Biochemist: The target is tryptophan synthase subunit alpha from Actinomadura.

Target sequence: MSSPDELIRLSPDEAFVLYDFAHRLVLDISAKEVEAIFEDRGEWMALSSVLGQLETRLPQIFMPDYRERLHAARVRLRPLGDQADEEYGADEGC

Starting minibinder: SEEEEKAKKAREELAKEIEKKLMKKMEEKVTDKVRKKMGDGMIERVEDYIEHAAKRYGKILKYSDMSKAEIARLAVAEFEKALDFAIDYVMSQ

Structural biologist: All structures and binding effects here are computed predictions, not measurements.

Biochemist: Does R56Q in the binder favour binding or disfavour it?

Structural biologist: Disfavours it, by prediction. R56, on binder helix 3, forms a salt bridge with target E55, hydrogen-bonds to S48 and lies against V26, L27 and L51. Glutamine is shorter and uncharged, so presumably cannot sustain that network, though the mutant cannot be placed reliably. The starting design remains our baseline.

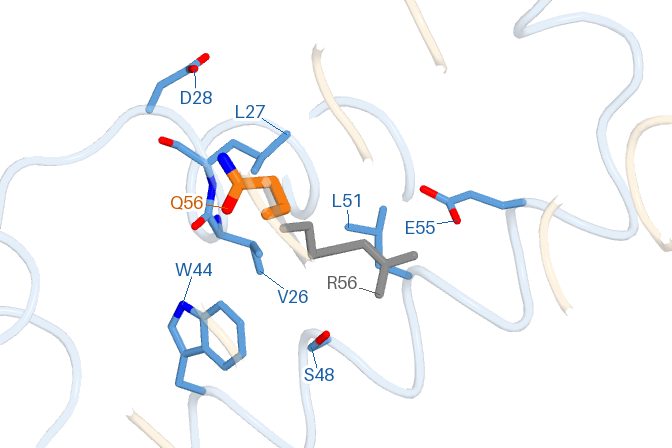
R56Q is laid onto the earlier design's pose, with the old side chain gray, the new one orange and target residues, including S48 and E55, blue. In every panel, a dashed line is a polar contact in that particular model; the description keeps to bonds found in a majority of the models.

Biochemist: Suppose I say K59L would impair recognition of the target. True?

Structural biologist: Not true; predicted recognition improves. On helix 3, K59 hydrogen-bonds to the backbone of target V26 and touches W44. Leucine gives up that bond but nestles against both I29 and W44, while binder R56 also reaches W44. A nonpolar side chain probably suits this greasy patch better. K59L joins the baseline.

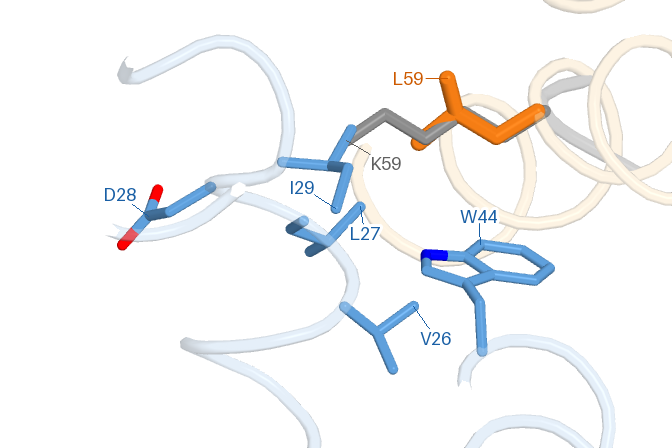
K59L is shown with target V26, I29 and W44.

Biochemist: Were the binder to carry K55R, how would it fare?

Structural biologist: Likely on par with the baseline. Either residue rests against target L27 from helix 3, and arginine finds no additional partner. K55 stays.

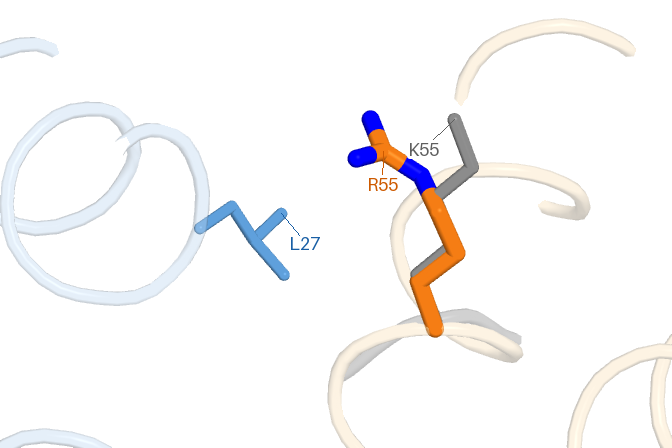
K55R is shown beside target L27.

Biochemist: Is Y63A likely to strengthen binding?

Structural biologist: No, it is predicted to weaken it, so Y63 stays. This helix 3 tyrosine covers target R41, W44 and M45. The mutant's placement is uncertain, but a methyl group could hardly replace the ring's broad surface.

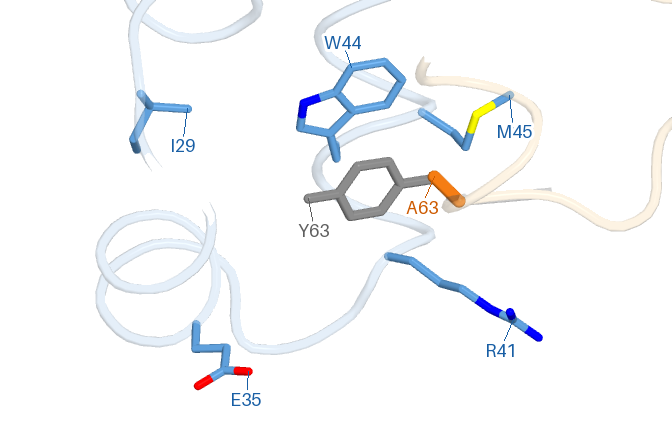
Y63A is shown with target R41, W44 and M45.

Biochemist: Does Y63K favour binding or disfavour it?

Structural biologist: Disfavours it in the predictions, again without a dependable bound structure. Lysine has length but no flat face for target W44 and M45, and its charge may sit poorly near R41. We keep tyrosine.

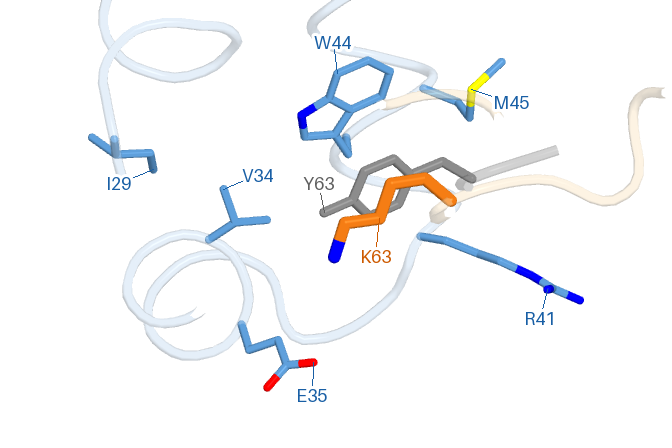
Y63K is shown amid target E35, R41, W44 and M45.

Biochemist: K62R would impair recognition. True?

Structural biologist: Not true; modelled recognition holds steady. Both side chains form a salt bridge from helix 3 to target E35, so either positive group seems adequate. Binder Y63 picks up target V34 without evident benefit, and K62 stays.

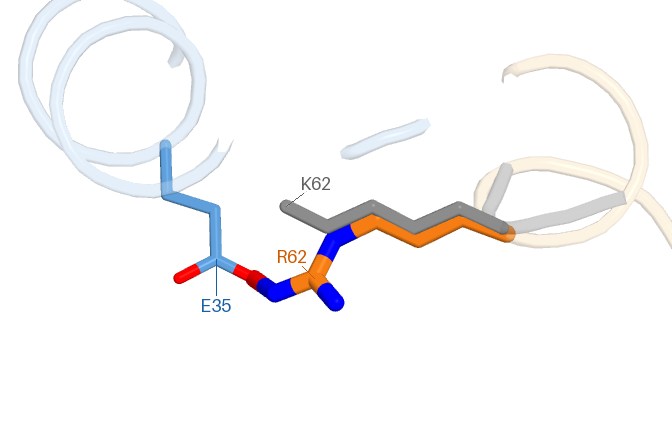
K62R is shown beside target E35.

Biochemist: With L59 now in place, how would R56Q fare?

Structural biologist: Likely worse than the baseline. Glutamine touches only target L27, giving up the E55 salt bridge, the S48 hydrogen bonds and packing against V26, W44 and L51. Nearby, binder H52, L59 and I60 lose target H23, W44 and M45 respectively, suggesting that arginine helps seat this stretch of helix. R56 stays.

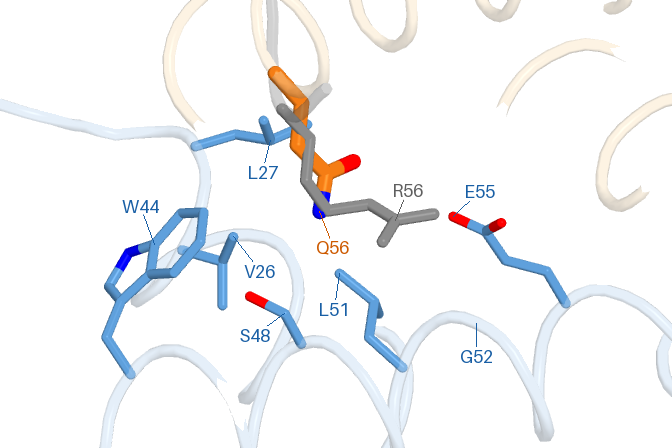
R56Q is shown with target L27, W44, S48 and E55.

Biochemist: Is A82V likely to strengthen binding?

Structural biologist: Yes, and the predicted gain is large. On helix 4, alanine touches target T56, whereas valine reaches E55 and F62. Binder F85 also gains target L58 and F62, although binder V46 loses F62. The branched side chain plausibly fills space that alanine leaves empty. A82V enters the baseline.

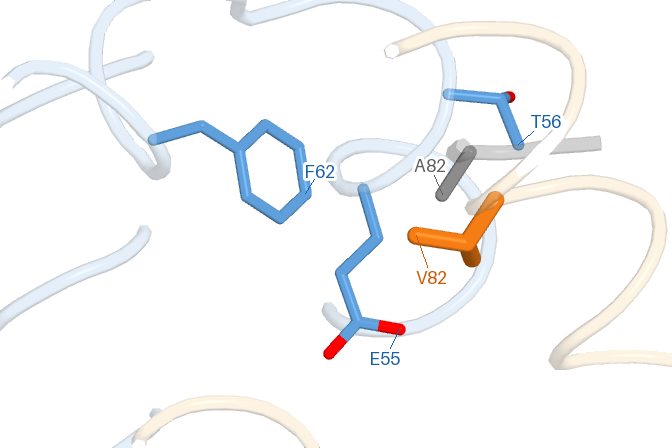
A82V is shown with target E55, T56 and F62.

Biochemist: Does Y49F+I60Y favour binding or disfavour it?

Structural biologist: Favours it, as modelled. Both sit on helix 3. F49 lacks tyrosine's hydrogen bond to target E55 but still lies against E55 and F62, and adds I61. Where I60 touches only target W44, Y60 spans W44, M45 and S48 and hydrogen-bonds to S48. Broader packing may explain the gain, but neither change can be credited alone. Both are carried forward.

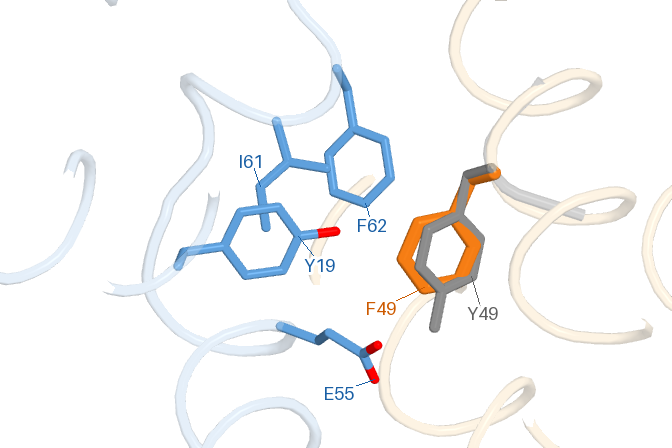
Y49F is shown with target E55, I61 and F62.

Biochemist: Y63V+F85V would impair recognition. True?

Structural biologist: True, predicted recognition suffers badly. V63 retains target R41, W44 and M45 but loses I29, and the backbone of binder S64 loses its hydrogen bond to R41. On helix 4, F85 spreads over target T56, R57, L58, P59 and F62, while valine reaches only T56. Valine seems too small to replace these rings, though their shares of the loss are unknown. Neither change is kept.

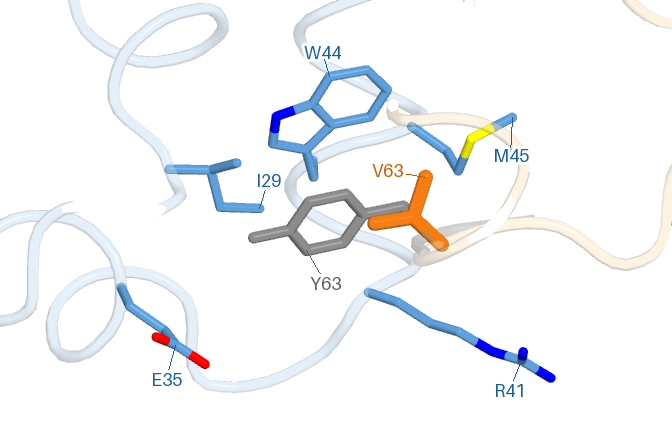
Y63V is shown with target I29, R41, W44 and M45.

Biochemist: Were the binder to carry M42E+K55Q, how would it fare?

Structural biologist: Likely level with the baseline, which stands. On helix 3, glutamate trades methionine's contact with target F62 for P64, and position 55 only grazes L27 either way. Binder V46 regains target F62, perhaps compensating, while binder R56 loses V26.

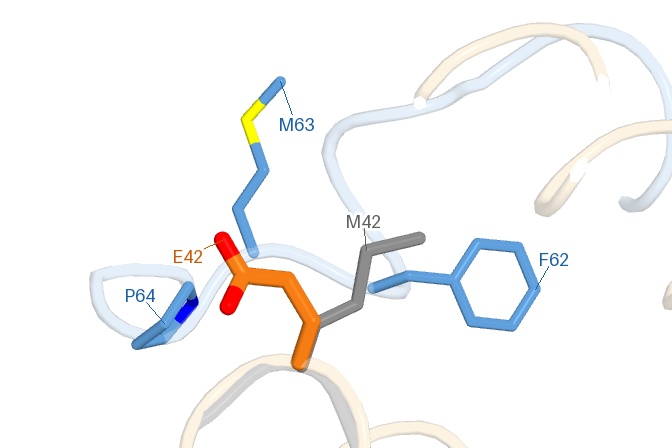
M42E is shown with target F62, M63 and P64.

Biochemist: Is R56Y+Y89V likely to strengthen binding?

Structural biologist: No, weaker binding is expected. Y56 still hydrogen-bonds to target S48 but cannot form the E55 salt bridge, and binder Y60 loses its own bond to S48. On helix 4, V89 keeps tyrosine's contact with target P59 but not with M63. Either change could be responsible, and neither is kept.

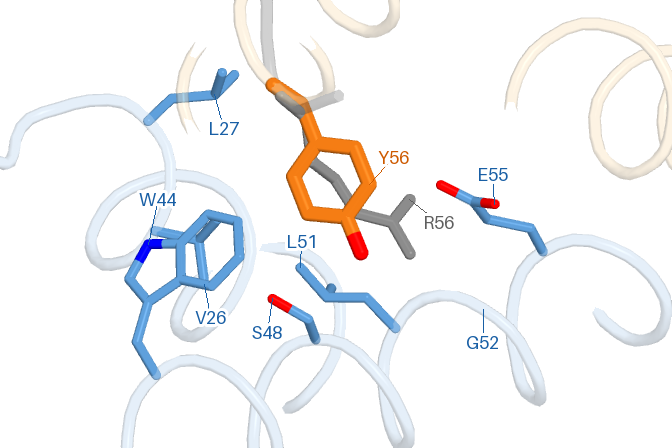
R56Y is shown with target V26, W44, S48 and E55.

Biochemist: Does K55I favour binding or disfavour it?

Structural biologist: Neither, the predictions suggest. Isoleucine settles against target L27, which lysine only brushes in this baseline, but that peripheral contact apparently adds little. K55 stays.

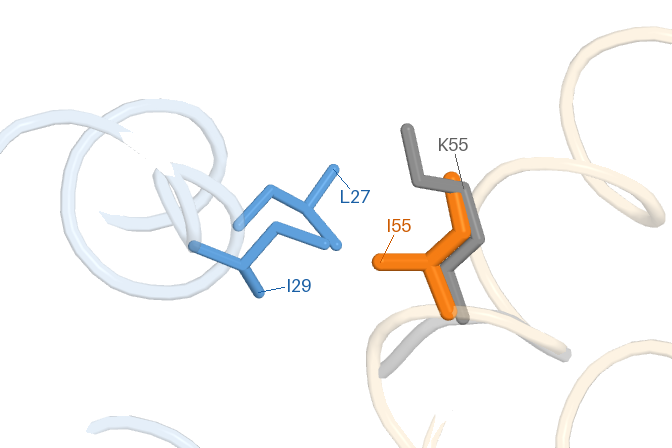
K55I is shown with target L27 and I29.

Biochemist: H52K+K68R would impair recognition. True?

Structural biologist: Not true; computed recognition stays about the same. At position 52 on helix 3, lysine leans on target H23 and L27 as histidine does, so the ring appears dispensable. Position 68, on helix 4, makes no lasting target contact with either residue. The baseline is unchanged.

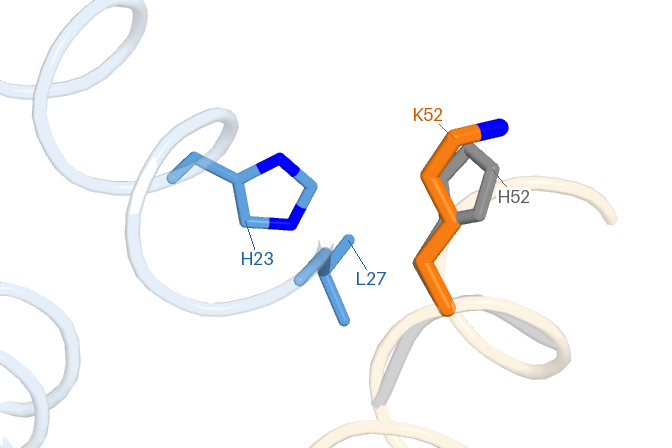
H52K is shown with target H23 and L27.

Biochemist: How would a mutant carrying D65S+Y89R fare?

Structural biologist: Likely worse than the baseline. In the binder's loop, serine gives up the salt bridge from D65 to target R41, and neighbouring S64 loses its backbone hydrogen bond to that arginine. R89 keeps target P59 but loses M63. The cost could come from the loop, the missing ring or both, and we keep D65 and Y89.

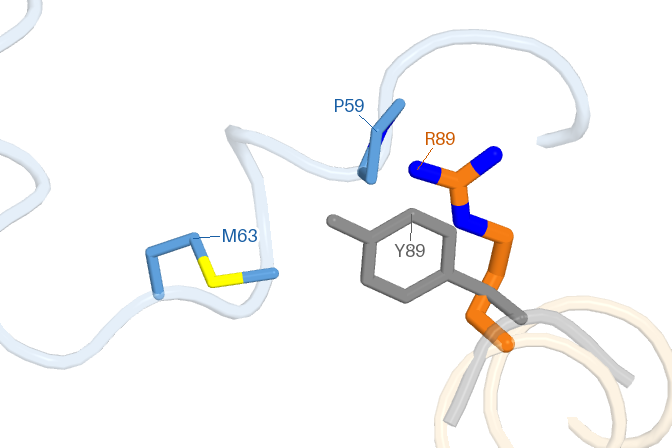
Y89R is shown with target P59 and M63.

Biochemist: Is R56N+F85W likely to strengthen binding?

Structural biologist: No, predicted binding is far weaker. W85 preserves phenylalanine's contacts and adds a hydrogen bond to the backbone of target T56. N56, however, touches only target W44, abandoning E55 and S48, and binder F49, Y60 and Y63 each lose some contact. That points toward the loss of arginine, though tryptophan's effect is not isolated. Both changes are dropped.

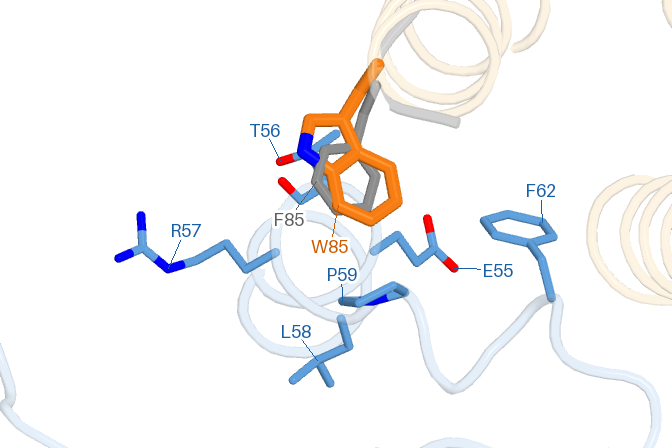
F85W is shown with target T56, R57, L58, P59 and F62.

Biochemist: Does F49K+F85D favour binding or disfavour it?

Structural biologist: Strongly disfavours it, by prediction. K49 loses target I61 but gains a salt bridge to E55 and hydrogen bonds to Y19 and H23. D85 merely skims target T56, losing the ring's hold on R57, L58, P59 and F62. The new polar bonds apparently cannot repay the lost aromatic packing, and the baseline stands.

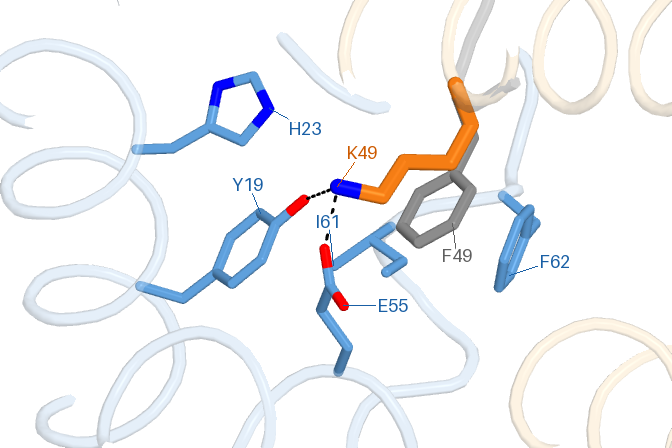
F49K is shown with target Y19, H23, E55, I61 and F62.

Biochemist: Which design ranks best overall?

Structural biologist: The one carrying Y49F+K59L+I60Y+A82V. It ranks far above the start, with a confidently predicted interface.

Its sequence: SEEEEKAKKAREELAKEIEKKLMKKMEEKVTDKVRKKMGDGMIERVEDFIEHAAKRYGLYLKYSDMSKAEIARLAVAEFEKVLDFAIDYVMSQ

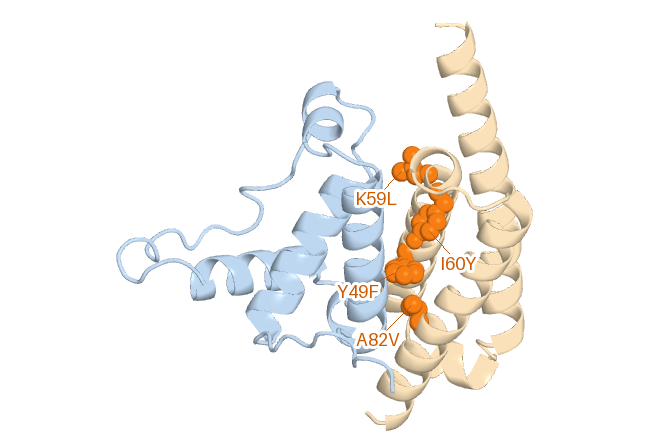
The whole complex is shown with the target pale blue, the binder pale orange and the side chains changed by Y49F+K59L+I60Y+A82V as orange spheres.

Biochemist: What does this target want from a binder?

Structural biologist: The predictions favour a central arginine flanked by nonpolar packing. Binder R56 links target E55 and S48, probably needing both its reach and its charge. Around target W44, the preference is for leucine at binder position 59 and tyrosine at 63. Around target F62, it is for valine over alanine at 82, alongside the rings of F85 and Y89. Binder F49 and Y60, favoured as a pair, extend these patches, while K62 and D65 supply opposite charges for target E35 and R41.

Avoid replacing binder R56 or Y63. Small or charged residues at 85 and 89, lysine at 49 and loss of the charge at 65 also look unfavourable, though that evidence comes only from paired changes. Binder positions 42, 52, 55 and 68 tolerate the substitutions tried, as 62 tolerates arginine, with no predicted gain.